Designing a minibinder against an Integrator subunit 1 domain

The starting design is an 86-residue minibinder that lays its first two helices against a mostly helical surface of the Integrator complex subunit 1 R4 domain-containing protein from Caenorhabditis. All structures here are predictions, and every outcome is computed from them rather than measured.

Target: MTDIDERKTRGGSQQRFLPNDQQAINDPISKLIYEYERAQRFSDRDLLDLIRKVERNNPERVSKAPKFVCQLLTHKSAPIRKSAFATCLLILVHPQSPRQMLLDAYRLALCNSNYQVTQYALSLLPQFVDACPEEANNLIKFGSIARNRLPAPTTNVEMYLSKAFTKAVQ

Starting binder: MRISESERGDIELIIMALEEALERPDDDDSYWLLNQFIDEISGVHPDVSEDVKEAYKKAKSGDFSHKTARELLKLLLEALKEALRQ

Co-folded model of the target and the binder:
């Protein structure tokens, strides 16, 4: 890859409003995430290796994992998305998790214009309802609207909505 | 500006997600959240976000020091609703 790559990367923010990030980096995986975010030369293979490392190493204890994972739910690479969603759910079940951040990212994945992302997010709706039953009605509302935007209904999509609804009424 | 039915559905979902986020109190992650919404809107076609991008650029160019992330999220919400009215 050349040193001068002016092509716009996918999924990246055009500009950031954030003030200087002052969160301490207290764990080695968060340091790797920090280095990834500042580097411009990471390949999709390197990114996949990193998200899998987060997934496999107690992601609830990795301070930079929630924001890192949220950015990857809509990634063009299916293996990266899959690992990011799995990691998202692993973090979400813990009471210290930033639940609303993770759920906002999930709702945005349901809104994504790439139907492969939307379909995959829908396939996990029952698991998100299980993890956050207090949000079940809201999540099912988003899921139902996202389903209506898909070009062809499938029995799998209807099954995911039915499972989520059954879990919501518990 | 003319938006398709598919693009209208995308914008309506983004509006719902943004309204959900704004029902919660402001917090330290509101700037990060603003960037996530901007990224998703940038993916919508046709370039229905042109008025939204213009409002975003104006908010950044000199007024940023006078606006919180929450105020910027509210401006984004209004721009999206205006796009649906056109």
């Amino acid at each position: 890859m050349t040193d001068i790559d002016e092509r716009k990367t996918r999924g990246g923010s055009q500009q950031r409003f954030l003030p200087n990030d002052q969160q301490a980096i207290n764990d080695p995986i968060s340091k790797l995430i920090y280095e990834y975010e500042r580097a411009q030369r990471f390949s999709d293979r390197d990114l996949l290796d990193l998200i899998r490392k987060v997934e496999r190493n107690n992601p609830e204890r990795v301070s930079k994992a929630p924001k890192f994972v949220c950015q990857l739910l809509t990634h063009k690479s299916a293996p990266i998305r899959k690992s990011a969603f799995a990691t998202c759910l692993l973090i979400l079940v813990h009471p210290q998790s930033p639940r609303q951040m993770l759920l906002d990212a999930y709702r945005l994945a349901l809104c994504n214009s790439n139907y492969q992302v939307t379909q995959y997010a829908l396939s996990l709706l029952p698991q998100f309802v299980d993890a956050c039953p207090e949000e079940a009605n809201n999540l099912i509302k988003f899921g139902s609207i996202a389903r209506n935007r898909l070009p062809a209904p499938t029995t799998n999509v209807e099954m995911y909505l039915s499972k989520a609804f059954t879990k919501a009424v518990q | 500006m003319r938006i398709s039915e598919s693009e209208r559905g995308d914008i309506e979902l983004i509006i719902m997600a943004l309204e959900e986020a704004l029902e919660r109190p402001d917090d330290d992650d509101s700037y990060w959240l603003l960037n996530q919404f901007i990224d998703e809107i940038s993916g919508v076609h046709p370039d229905v976000s042109e008025d939204v991008k213009e409002a975003y650029k104006k908010a950044k160019s000199g007024d940023f020091s006078h606006k919180t992330a929450r105020e910027l999220l509210k401006l984004l919400l209004e721009a999206l609703k205006e796009a649906l009215r056109q």

On binder helix 1, L13, I14, M16 and A17 cover a largely hydrophobic patch around target C111, F142 and I145. At its edges, binder D10 and E20 form salt bridges with target R149 and R107. In the following loop, binder R24 pairs with target D104 and binder D29 with target K67. Helix 2 sets W32 against target K67, C70 and M101, and F37 and E40 against target L108. Each variant is built on the best design so far, called the baseline, and compared with it.

The model says L13G+M16E weakens the interface. Binder L13 fills the space among target C111, F142, I145, A146 and R149, while M16 lies against target K141, F142 and I145. The variant has no reliable placement on the target. Lost nonpolar contact or a charge beside hydrophobic residues could be responsible, and this pair cannot separate the two.

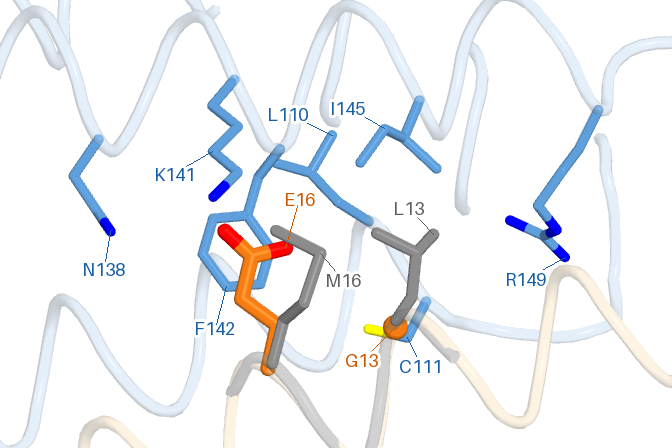
L13G+M16E laid onto the baseline pose near target C111, F142 and I145, with old side chains gray, new ones orange and target residues blue. Each close-up shows one of several predicted models, with close polar atoms joined by dashes; the text counts only contacts that most of the models share.

If the binder undergoes M16V+R24L+F64A, its complex is predicted to form less readily. No dependable pose emerges. Valine has less reach than methionine toward target F142 and I145, and leucine cannot keep the salt bridge from R24 to target D104. Binder F64 has no steady target contact, though losing its ring might affect the fold.

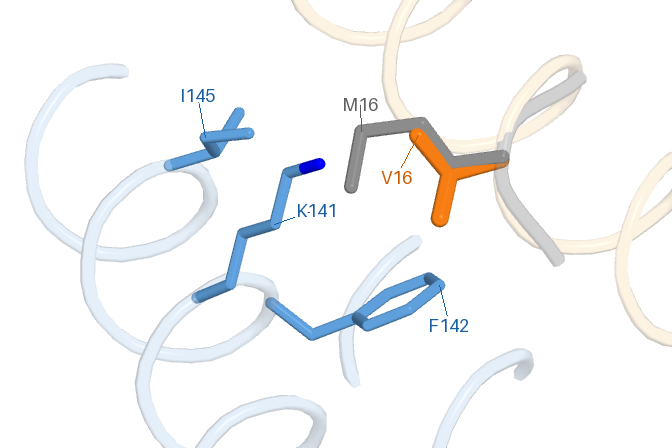
M16V laid onto the baseline pose, with target K141, F142 and I145.

Owing to A17V+L34M, the modelled complex weakens. Binder A17 rests on target F142, whereas L34 in helix 2 makes no lasting contact, and the variant's position is uncertain. Valine branches close to the backbone and may sit awkwardly in this helix, but L34M could also contribute.

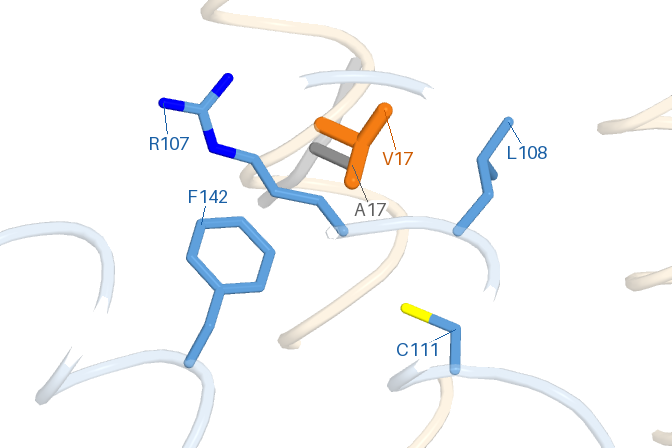
A17V with target R107, L108, C111 and F142.

The model says A21V+Y31D strengthens the interface. Binder position 21 only grazes target D104 before and after, and position 31 has no steady contact in either form. A hydrogen bond appears between the backbone of binder G43 and target S113, but the replaced residues' own contacts do not explain the gain. Both replacements enter the baseline.

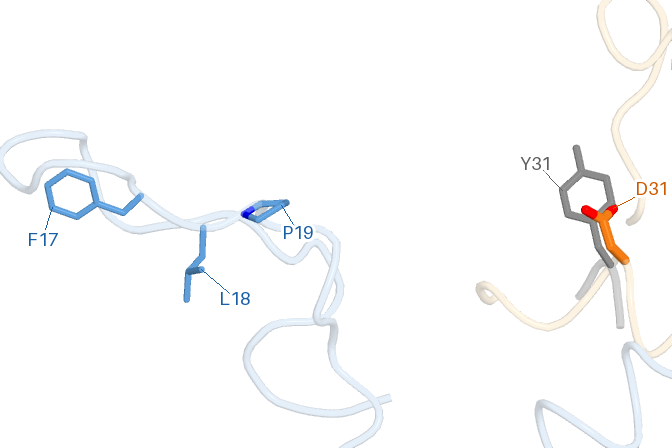
Y31D with target F17, L18 and P19.

If the binder undergoes R24Q+F37W+V44I, its complex is expected to form far less readily. The prediction finds no convincing pose. Glutamine removes the charge that pairs with target D104, and tryptophan puts a larger ring where F37 meets target L108. Binder V44 only skims target C111 and S113, so the first two are the more obvious suspects.

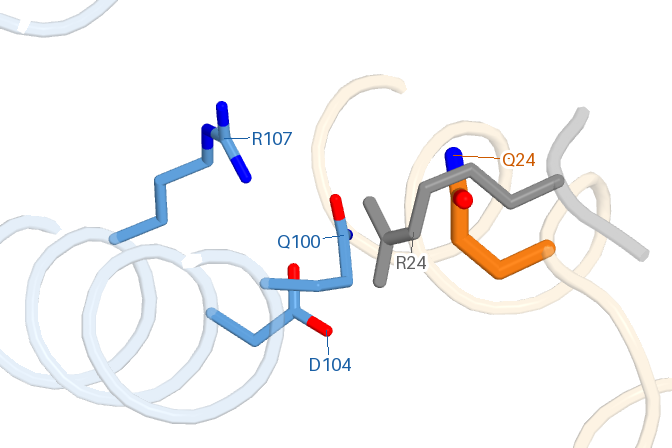
R24Q with target Q100, D104 and R107.

Owing to D10N+F37M, the predicted complex weakens. Binder N10 still touches target R149, but a hydrogen bond takes the place of the salt bridge. M37 keeps contact with target L108, without an aromatic face. Binder E20 regains a salt bridge to target R107 that the current baseline lacks, apparently too little to compensate. Keeping a contact need not mean keeping its quality.

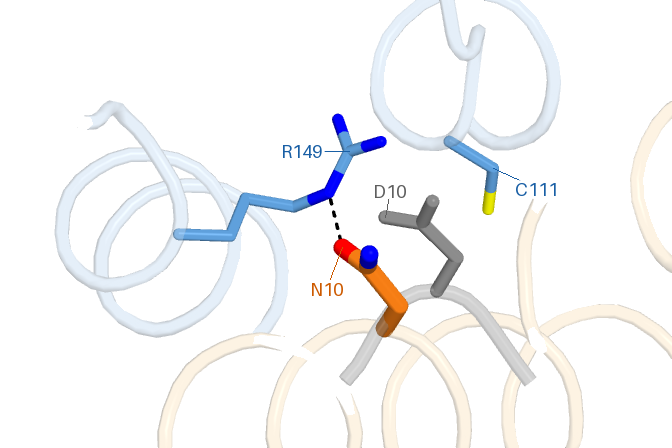
D10N with target C111 and R149.

The model says V21H+R24F greatly weakens the interface, and it cannot place the binder with confidence. Histidine adds bulk where binder V21 brushes target D104. Phenylalanine offers neither the salt bridge to D104 nor the hydrogen bond to target Q100 that R24 makes. Leucine, glutamine and phenylalanine at 24 have now all accompanied losses, suggesting that the positive charge matters.

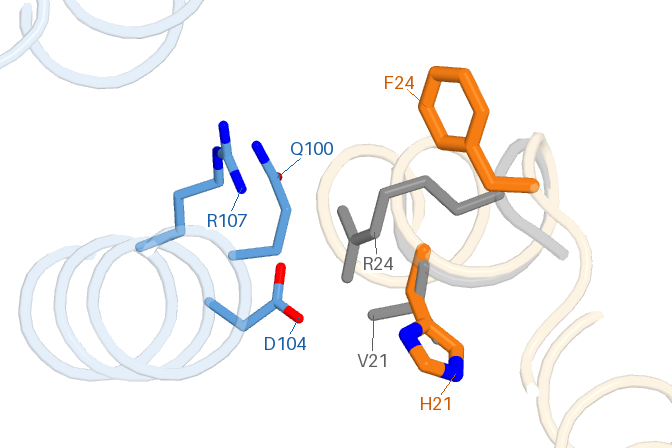
V21H+R24F laid onto the baseline pose, with target Q100, D104 and R107.

If the binder undergoes L13M+Q36P+E40D, its complex is predicted to form far less readily. No clear pose remains. Methionine keeps position 13 hydrophobic, while aspartate shortens the side chain that hydrogen-bonds to target N112. Binder Q36 hardly meets target Q71 and L108, but proline lacks a backbone NH and could distort helix 2 between W32 and F37.

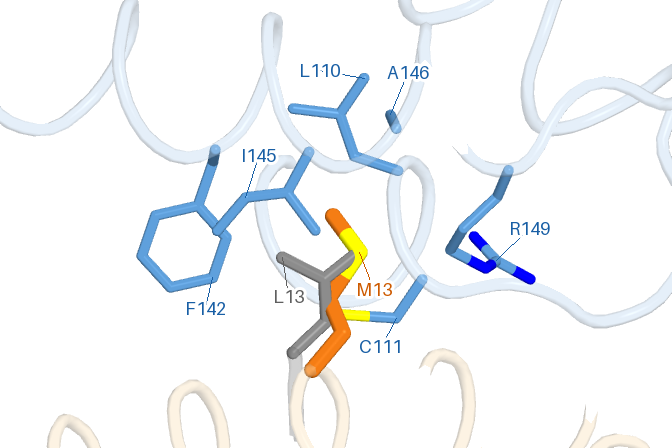
L13M with target C111, F142, I145 and R149.

Owing to D10F+E20D+V21T, the computed complex weakens greatly, with no trustworthy placement. Phenylalanine cannot supply the charge that binder D10 presents to target R149. Binder E20 lies along target R107 and F142 and hydrogen-bonds to N138, which the shorter aspartate may struggle to reach. V21T changes only a marginal contact, though its share is unknown.

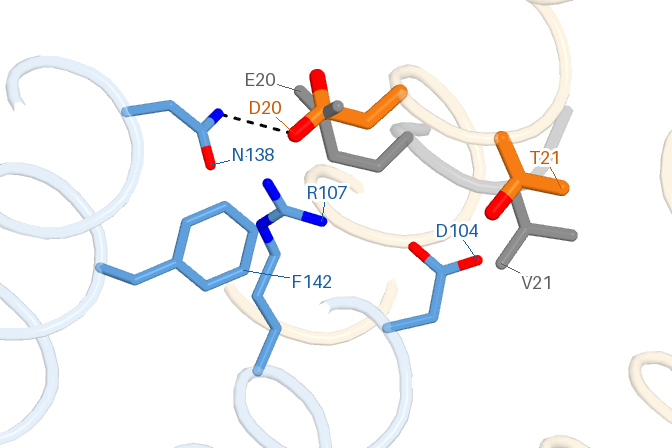
E20D+V21T with target D104, R107, N138 and F142.

The model says V21K+E40D weakens the interface. Binder K21, like valine, only grazes target D104. D40 gives up the glutamate's packing on target L108 and its hydrogen bond to N112, and is left just brushing both. The binder shifts, losing the bond from G43 to target S113 while gaining the salt bridge from E20 to target R107. A charge held close to the backbone may suit position 40 poorly.

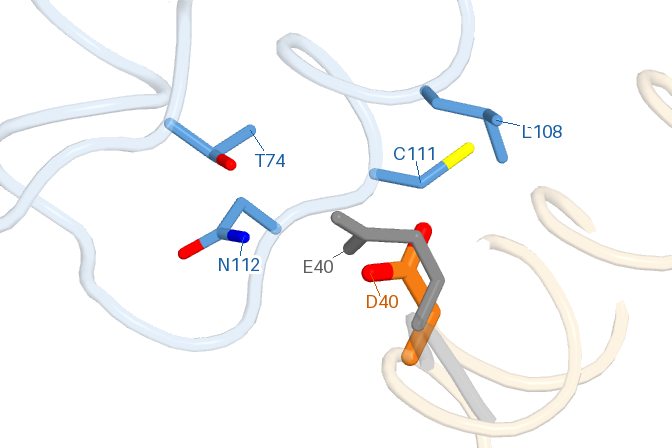
E40D with target T74, L108, C111 and N112.

If the binder undergoes E40N+F64Y, its complex is expected to form more readily. Binder N40 still packs against target L108 and now hydrogen-bonds to its backbone instead of to N112. Asparagine is about the size of aspartate, but its neutral amide can donate a hydrogen bond, a plausible reason for their different outcomes. Position 64 stays out of contact, yet F64Y may contribute. Both are kept, even though binder L33 loses its contact with target D104 and G43 its bond to target S113.

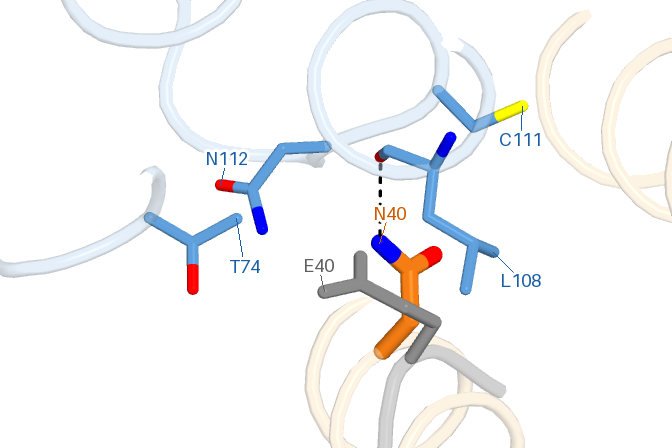
E40N with target T74, L108, C111 and N112.

Owing to L13G+S61K+H66D, the modelled complex strengthens. Binder G13 retains only a faint touch on target C111 and F142, and I14 loses its contact with C111. Positions 61 and 66, in helices 3 and 4, make no steady target contact before or after. The contacts do not explain this gain. Leucine at 13 is evidently dispensable here, which casts suspicion on M16E in the first variant, although that baseline differs. All three replacements carry forward.

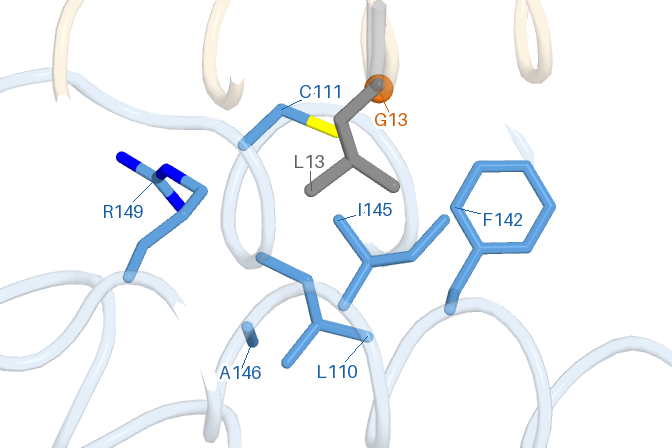
L13G with target C111, F142, I145 and R149.

The model says D10E+A17P greatly weakens the interface, leaving no credible pose. Glutamate keeps the charge facing target R149 but changes its reach. Proline at binder position 17 probably disrupts helix 1 just where it rests on target F142, so this variant says little about glutamate alone.

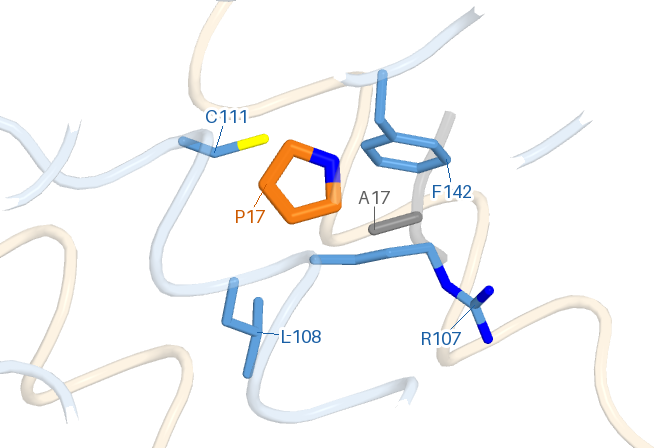
A17P with target R107, L108, C111 and F142.

If the binder undergoes A17V+R24Q+F37Y, its complex is predicted to form far less readily. The placement is again unresolved. Valine returns beside target F142, the charge facing target D104 is removed, and a hydroxyl is added to the ring against target L108. The first two have already appeared in weaker variants, so tyrosine cannot be judged separately.

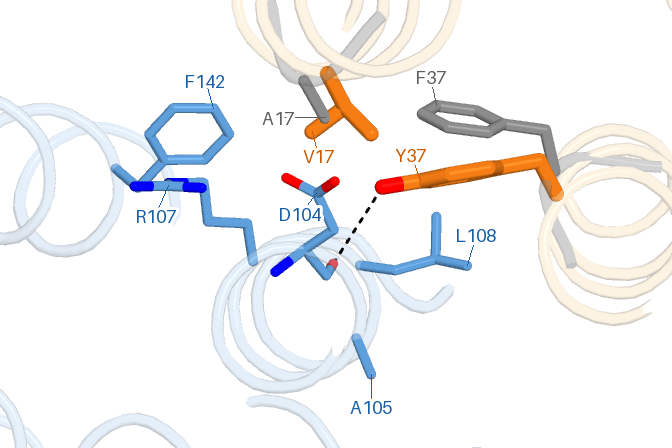
A17V+F37Y with target D104, R107, L108 and F142.

Owing to A17L+D39K, the predicted complex strengthens. Where alanine touches only target F142, binder L17 also reaches R107 and L108. Leucine suits a helix better than valine or proline and branches farther out, which may explain the contrast, although the glycine now at 13 could also make room. Binder K39 adds a hydrogen bond to the backbone of target Q71, where aspartate has no steady contact. Binder E20 trades packing on target R107 for a salt bridge, and R24 loses its hydrogen bond to target Q100. Either replacement could drive the gain, and both are kept.

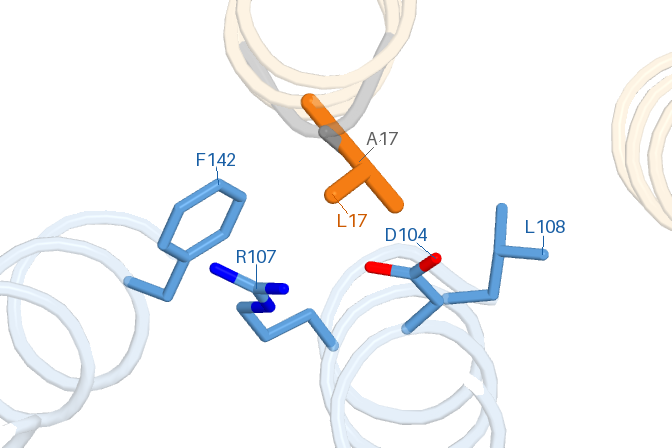
A17L with target D104, R107, L108 and F142.

This last baseline is the best design overall, carrying L13G+A17L+A21V+Y31D+D39K+E40N+S61K+F64Y+H66D. Its interface is confidently modelled and predicted to be far better than the starting one.

Final binder: MRISESERGDIEGIIMLLEEVLERPDDDDSDWLLNQFIKNISGVHPDVSEDVKEAYKKAKKGDYSDKTARELLKLLLEALKEALRQ

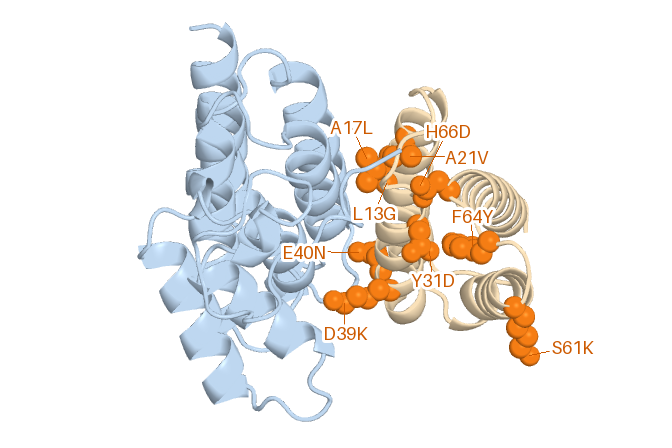
The final complex, with the target pale blue, the binder pale orange and side chains that differ from the start as orange spheres.

The predictions favor a hydrophobic center ringed by matched charges, though no replacement is tested alone. In the center, they favor binder M16 against target K141, F142 and I145, leucine at 17 spanning target R107, L108 and F142, W32 over target K67, C70 and M101, and F37 on target L108. Position 13 can do without a large side chain.

Around the rim, they favor acidic binder residues at 10, 20 and 29 for target R149, R107 and K67, and arginine at 24 for target D104. Hydrogen-bond donors at 39 and 40, lysine and asparagine, suit the target backbone at Q71 and L108, while binder S6 bonds to target Y115. The predictions argue against proline in the contacting helices, uncharged residues at 10 or 24, glutamate or valine at 16, valine at 17, aspartate at 20 or 40, and replacing F37.